# Shaping a nanobody against a Paenibacillus STAS/SEC14 protein

Our target was a STAS/SEC14 domain-containing protein from Paenibacillus: MIAETKMYPEFNTIFISLHGFAELAETVKEVEIFEASMPTLPIHEMSLIIDCNDMAPFKPEILPVLERCYVLYNGFKHAVLVNPKKVVAKSQLQRVAPSAGFKGHFVDTVEEAWAIVKS

We began with this nanobody: QLQLVESGGGLVQAGGSLRLSCTASGFADVMGWFRQGPGKEREFVASIFWNGGGTNYADSVKGRFTISRDNAKNTLYLQMNSLKSEDTAVYYCAALLLNTSSGSSFFGIRLYWGKGTRVTVSS

The two are predicted to dock like this:
């Protein structure tokens, strides 16, 4: 997994671009870092865009960790995921969201994601 | 690896003041203070964005504590006034990097901690 993260202060937005395949141990470690970081940020006033366009399908063992991620995403004012291009990855991502109570949005393009954040 | 070195802790009487400092070895998008009191979990105190985009304070310290940073010196400050016994804690500097590229990161976020500096407020 390769992640590229950028803060856009003018829109109070964190933009994360994800590439490739998630490994369980690394993913759990990164979720823990994210959880520890949340108190430093006024996330309820901030937006999160996660560009999953170039993500590979998840191993079944990752799906419980993905549920944990959605709970974290619900802390943001806007949370927007850009759907993976690969159909299986898109299906996995979207199937887990309801059981985790995800309140954010799925879109197909980065442009659509920014339209939500700027609304 | 970002390095954080705190200073300014000590013993102070209730109602008194202290100023904590934290020097960072490099740039961070957000810097902040956390504290851990006796028998308690580490808790958020205050944070500040690099670009002056805002400050955040825990309700327990609002109006008494002021966070600031000198970007030229990569130094974070916490001015603590009207100190109370419940402010007794080890205070930790924290730094958050949000503009990253990582070959093994799922979120691309990096969080660094100082070793802490002890503040004791006597009655």
């Amino acid at each position: 997994m390769i992640a590229e993260t950028k803060m856009y202060p003018e829109f109070n937005t964190i933009f994360i671009s994800l590439h490739g395949f998630a490994e369980l141990a690394e993913t759990v470690k990164e979720v823990e870092i994210f959880e520890a970081s949340m108190p430093t940020l006024p996330i309820h006033e901030m937006s999160l865009i996660i560009d999953c366009n170039d993500m590979a399908p998840f191993k079944p063992e990752i799906l419980p960790v993905l549920e944990r991620c959605y709970v974290l995403y619900n802390g943001f004012k806007h949370a927007v995921l850009v759907n993976p291009k690969k159909v299986v990855a898109k299906s996995q991502l979207q199937r887990v969201a309801p059981s985790a109570g995800f309140k954010g949005h799925f879109v197909d393009t980065v442009e659509e994601a920014w339209a939500i954040v700027k609304s | 690896q970002l390095q954080l070195v705190e200073s300014g802790g000590g013993l102070v009487q209730a109602g008194g003041s202290l100023r904590l400092s934290c020097t960072a070895s490099g740039f961070a998008d957000v810097m902040g203070w956390f504290r851990q009191g006796p028998g308690k979990e580490r808790e958020f105190v205050a944070s500040i964005f690099w670009n002056g985009g805002g400050t955040n304070y825990a309700d327990s310290v609002k109006g008494r504590f002021t966070i600031s940073r000198d970007n030229a010196k990569n130094t974070l400050y916490l001015q603590m006034n009207s100190l109370k016994s419940e402010d007794t804690a080890v205070y930790y500097c924290a730094a958050l990097l949000l503009n990253t590229s990582s070959g093994s990161s799922f979120f691309g976020i990096r969080l660094y901690w100082g070793k802490g500096t002890r503040v004791t407020v006597s009655s």

The site combined the target's N-terminal strand, I2 to M7, the strand residues I14 and I16, and a helical stretch from E26 to T40 that led into L41 and P42. The binder's long CDR3 loop met both strand and helix, while its framework lay against target P39 to P42. Numbering is sequential along each chain, with no antibody scheme.

All the structures and binding effects here came from computation rather than measurement. Each step started from the best design so far, which I'll call the parent sequence.

## The N-terminal strand and nearby helix

Let's begin with S102K. Binder S102 shared a backbone hydrogen bond with target A3. Computed binding hardly moved, and the parent sequence stayed. The lysine rested against target E4 instead, so one contact may have made up for the other.

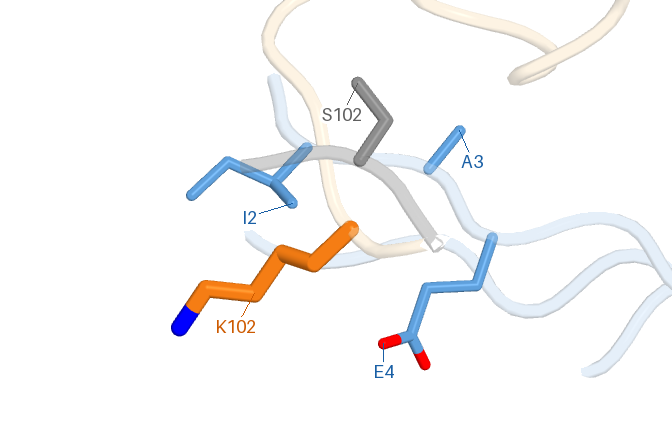
S102K beside target I2, A3 and E4, with the old binder overlaid on the new pose, the old side chain gray, the new one orange and target residues blue. Each close-up shows one of several predicted models, with close polar atoms joined by dashes; the text counts only contacts that most of the models share.

The second step combined V30T, G54S, L97Q and R110K. Binder V30 grazed target T40 and L41, G54 and L97 had no lasting contacts, and R110 formed a salt bridge with target E30. The modelled interaction got weaker. T30 now leaned on target T40, but K110 lost the salt bridge despite keeping the charge. That loss may have mattered, though no replacement could be singled out.

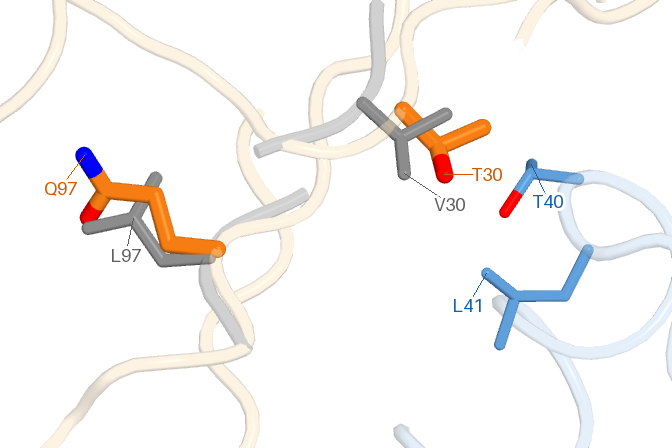
V30T and L97Q with target T40 and L41.

Next came N99D and F107W. Binder N99 touched target K6 and hydrogen-bonded to the M7 backbone. F107 made a backbone bond to target T5 and nestled among target I16, E30, V31, F34, C69 and Y73. Computed binding went down sharply, and the binder could not be placed reliably. Perhaps tryptophan was too bulky for that pocket, or the new charge was unwelcome beside the strand.

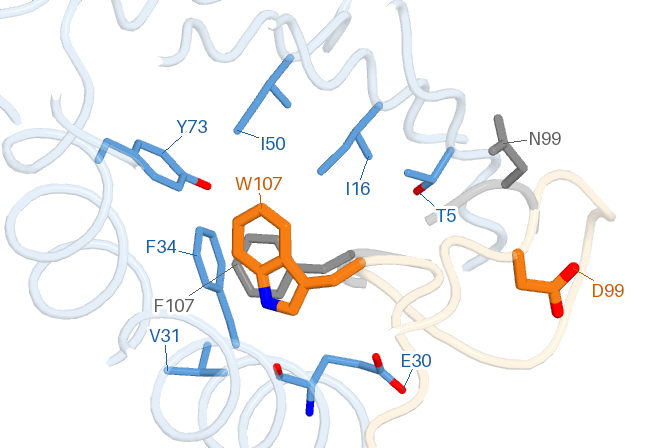
F107W and N99D with target T5, I16, E30, F34 and Y73.

Step four tried G54S alone, at a binder position without a regular target partner. Predicted binding was essentially unchanged, and serine was not adopted. It found no partner either, which suggests that the decline in step two involved the other replacements.

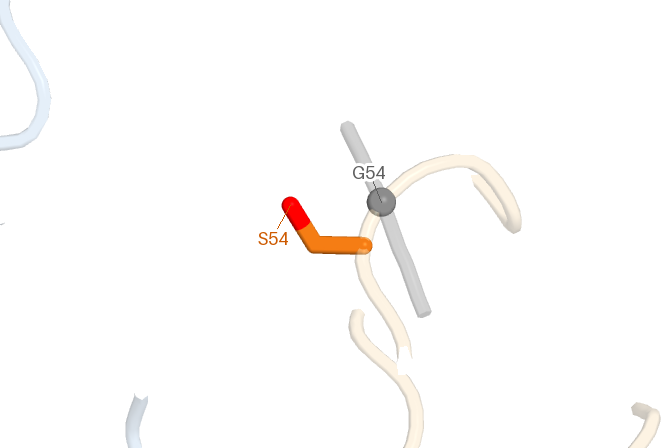
G54S, with no target residue near enough to draw.

Then we had N99D, T100N, R110N and L111M. Binder N99 and T100 bonded to the target backbone at M7 and T5, R110 paired with target E30, and L111 lay on target A36. The set was predicted to diminish binding severely. No dependable pose emerged, so I can only suggest that disturbing strand and helix contacts together was too much.

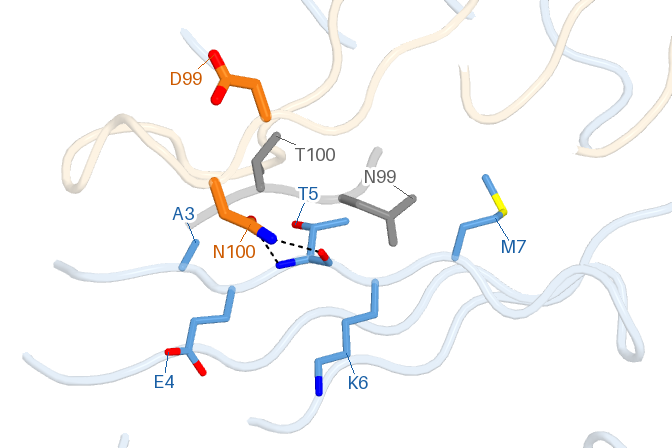
T100N and N99D along target A3 to M7.

## The pocket between strand and helix

Step six was F107Y, at the binder ring that sat in the largely hydrophobic pocket around target I16, F34 and Y73. Computed binding went up, making this the parent sequence. Tyrosine kept the backbone bond to target T5 and most of the packing, and added a hydrogen bond to target Y73. Its hydroxyl probably suited that polar spot in an oily pocket.

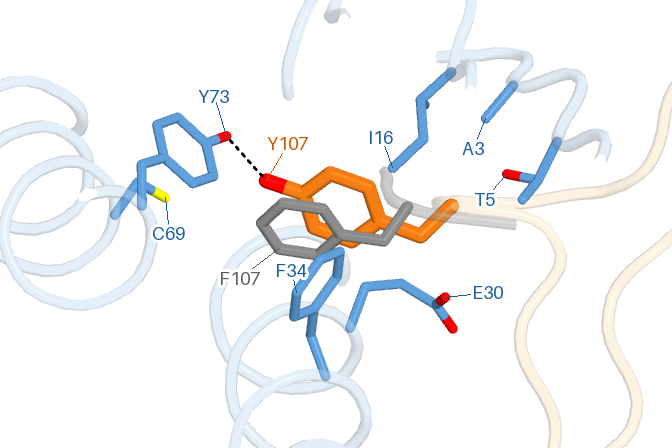
F107Y among target T5, I16, F34 and Y73.

Step seven brought F106N, G108A, I109L and R110G. Binder F106 lay against target M1 and E30, G108 brushed target A3, T5 and E30, and I109 touched target F34. R110 no longer held a steady contact in this parent sequence. The modelled interaction got stronger, and all four replacements were carried forward.

A108 now packed against target I16, with backbone hydrogen bonds to target T5 and E30. L109 stayed on target F34, N106 made only glancing contacts, and L98 gained a backbone bond with target M7. Notice, too, that Y107 moved onto the target helix at K29, E30 and I33. The loop apparently rearranged to let alanine bridge strand and helix, although this step alone could not divide the credit.

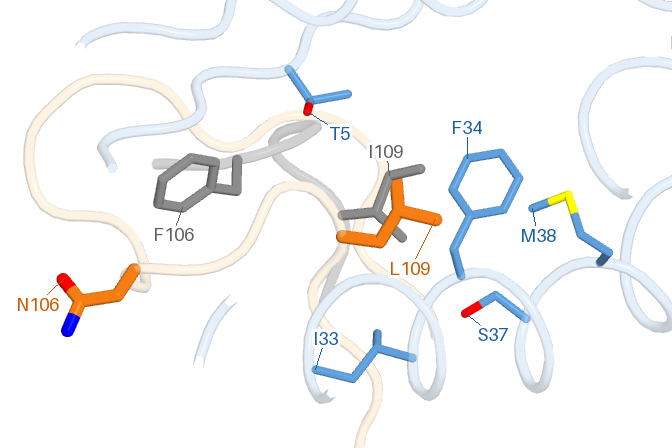
F106N and I109L, overlaid on the new pose, with target T5, I33, F34 and S37.

We turned to Y107F, A108G, G110K and L111I. Binder Y107 and L111 lay along the target helix, A108 linked target T5, I16 and E30, and G110 was free. Computed binding went down steeply. G108 only skimmed target A3 and T5, F107 shifted to target M1 and E30, and L98 lost its backbone bond with target M7. Removing the alanine's methyl group may have unseated the loop.

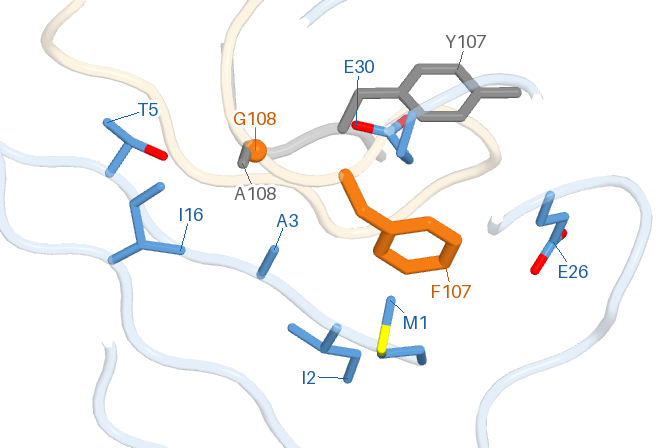
Y107F and A108G with target M1, T5, I16 and E30.

## The helix face and neighboring strands

Step nine, Y107L, replaced the binder ring lying across target K29, E30 and I33. This was predicted to diminish binding. Leucine reached the same residues, so the contacts alone did not explain it; a flat ring may simply have covered that surface better than a branched chain.

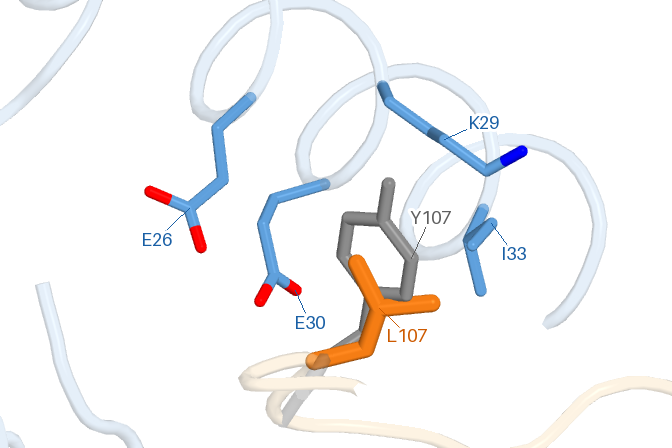
Y107L beside target E26, K29, E30 and I33.

The tenth step joined S47I, L96I, Y107W and L111H. Binder S47 hydrogen-bonded to the backbone of target T40, L96 touched target S37 and L41, and Y107 and L111 rested on the helix. The modelled interaction became far weaker, with no trustworthy placement. Isoleucine lacks serine's hydroxyl for hydrogen bonding, but any of these changes in shape could have contributed.

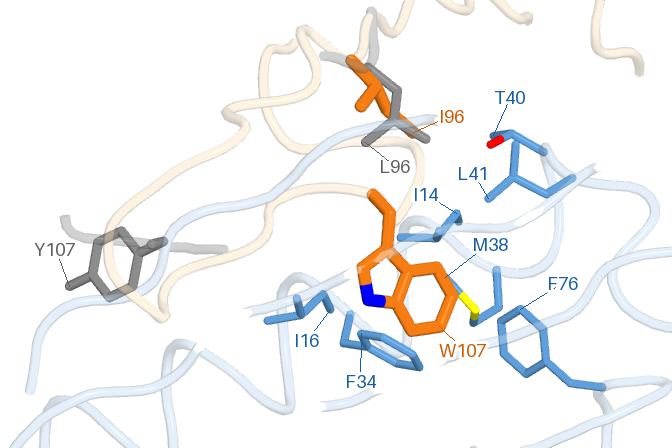
Y107W and L96I, overlaid on the earlier pose, with target I16, F34, T40 and L41.

Next were S104R and A108G. Binder S104 had no consistent partner, whereas A108 sat on target I16 and bonded to target T5 and E30. Computed binding went down a long way. R104 engaged nothing, and G108 lost both the packing and the hydrogen bonds. Glycine has the backbone groups for those bonds, so alanine probably helped by holding them in position. This echoed step eight, though A108G was never tested alone.

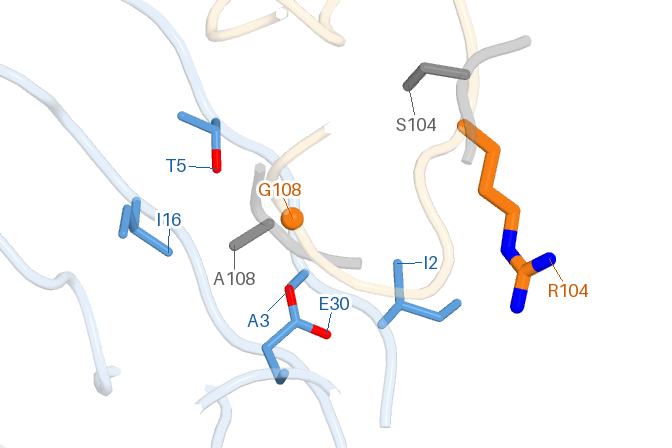
A108G and S104R with target A3, T5, I16 and E30.

Step twelve, Y107F, removed the hydroxyl from the ring on target K29, E30 and I33. The modelled interaction held about level, and tyrosine stayed. Phenylalanine kept the same neighbors. The hydroxyl that had helped in step six seemed dispensable once the ring had moved away from target Y73.

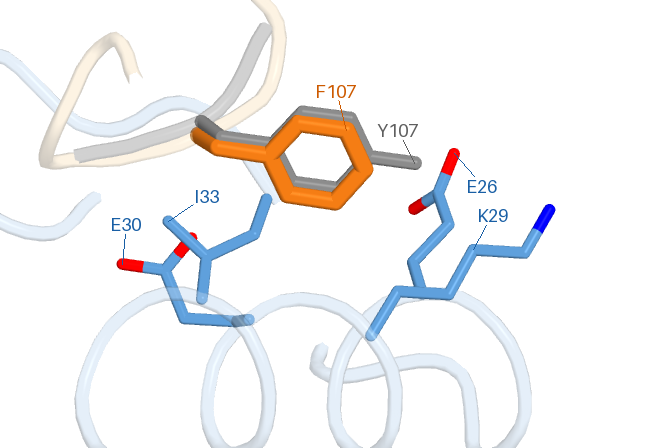
Y107F beside target E26, K29, E30 and I33.

With L96G, we removed the binder side chain that met target S37 and L41. This single replacement was predicted to diminish binding drastically, and no reliable pose remained. Leucine likely filled an important space at the end of the helix, and glycine may also have loosened the base of CDR3.

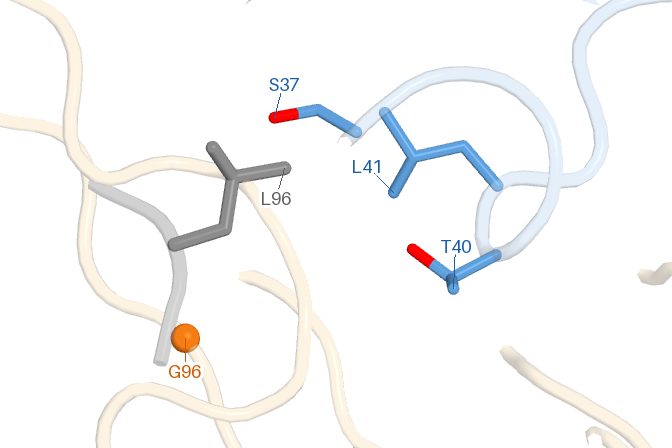
L96G with target S37, T40 and L41.

## The CDR3 tip and its flanks

Step fourteen paired G54S with S101T, at two binder positions that had no stable contact with the target. Computed binding went up, and both entered the parent sequence. S54 still had no partner and T101 only grazed target A3 and E4, so the contacts explained little. G54S alone had been neutral in an earlier background; perhaps the branched threonine steadied the loop, but that was not isolated.

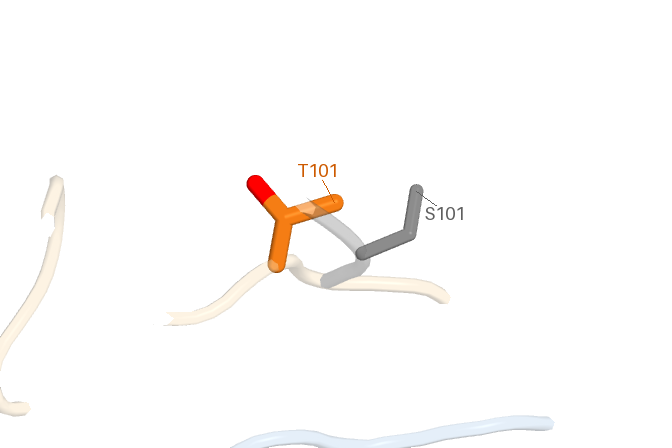
S101T, with no target residue near enough to draw.

Then came N99L, Y107W, L109F and L111Y. Binder N99 bonded to the target M7 backbone, Y107 covered target K29, E30 and I33, and the leucines met target F34 and A36. The modelled interaction got much weaker, leaving the pose uncertain. Leucine cannot make a side-chain hydrogen bond, and three larger aromatics may have crowded the helix.

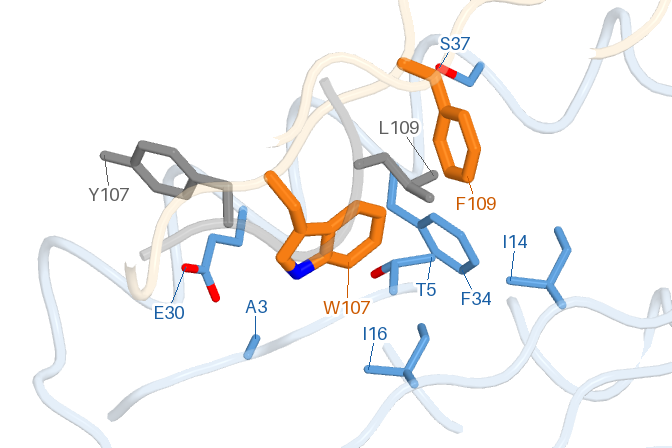
Y107W and L109F with target T5, I16, E30 and F34.

Step sixteen made the replacements L98I, Y107L, L109T and L111F. Binder L98 paired its backbone with target M7 and touched target L41, while the other three lined the helix. Down went computed binding, by a wide margin. I98 kept only its packing on target M7, L107 barely engaged, T109 lost contact, and A108 lost its backbone bonds. F111 spread over target A36, S37 and T40, but that apparently could not offset a loosened loop.

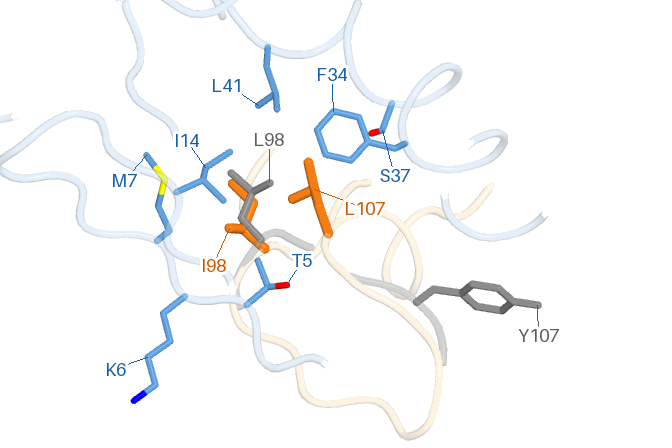
Y107L and L98I, overlaid on the new pose, with target T5, M7, F34 and L41.

We then looked at S102G, where the binder's serine made a backbone hydrogen bond to target E4. Predicted binding stayed about the same, as did the parent sequence. Glycine merely brushed target E4, while L109 picked up target T5. As with lysine earlier, position 102 seemed tolerant.

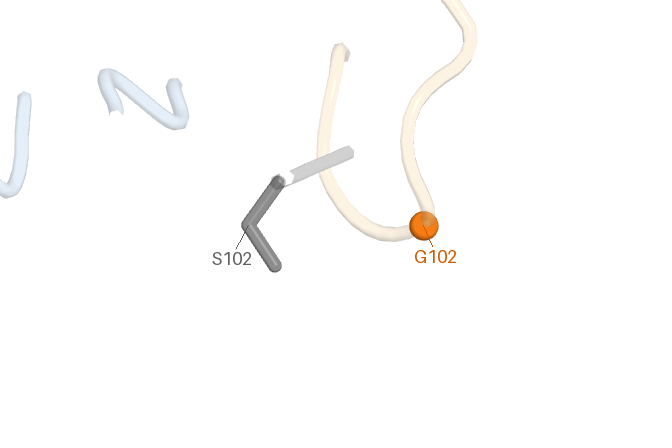
S102G, overlaid on the new pose, with no target residue near enough to draw.

Step eighteen combined S104N and N106F. Binder S104 was unengaged, and N106 lightly touched target M1, E26 and E30. The modelled interaction got far weaker. Yet N104 gained a backbone bond with target M1, and F106 packed against target M1, L18, A22, T27 and E30. Meanwhile, Y107 left target K29 and I33 for I16, and L98 lost target L41. The new contacts may have pulled the loop out of a more favorable arrangement.

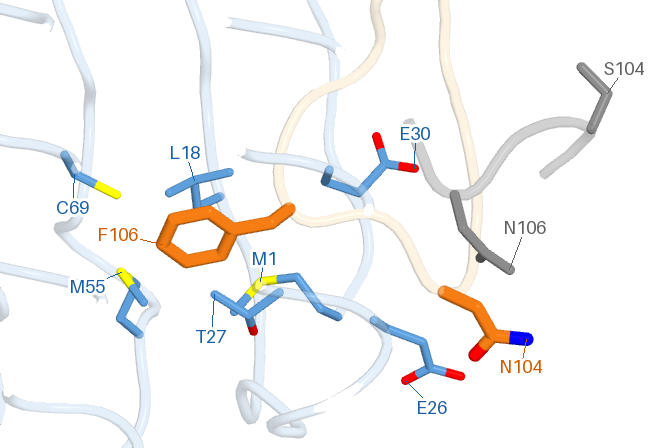
N106F and S104N, overlaid on the new pose, with target M1, L18, T27 and E30.

## The whole interface

The best design overall came from step fourteen: QLQLVESGGGLVQAGGSLRLSCTASGFADVMGWFRQGPGKEREFVASIFWNGGSTNYADSVKGRFTISRDNAKNTLYLQMNSLKSEDTAVYYCAALLLNTTSGSSNYALGLYWGKGTRVTVSS

It carried G54S, S101T, F106N, F107Y, G108A, I109L and R110G. Its computed binding was far stronger than the starting nanobody's, and its interface was predicted with confidence.

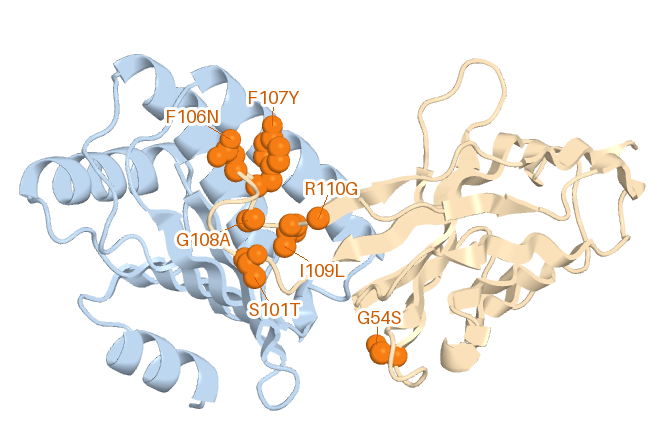
The final complex, with the target pale blue, the binder pale orange and side chains that differ from the start as orange spheres.

So what did this target want? The predictions favored a loop that hydrogen-bonded along target E4 to M7, largely backbone to backbone, through binder L98, N99, T100 and S102. They favored a small alanine at binder 108 against target I16, leucine at 96 against target S37 and L41, and tyrosine or phenylalanine at 107 across the helix. Binder L109 and L111 covered target F34 and A36, while binder F34, F44, S47, F49 and N56 met target P39 to P42, although none of these was tested singly.

The predictions argued against glycine at binder 96 and leucine at 107. With less certainty, because the replacements came in groups, they also disfavored glycine at 108, tryptophan at 107, losing N99, and restoring phenylalanine at 106 in the rearranged loop. Above all, they favored side chains that let the loop lie against strand and helix together.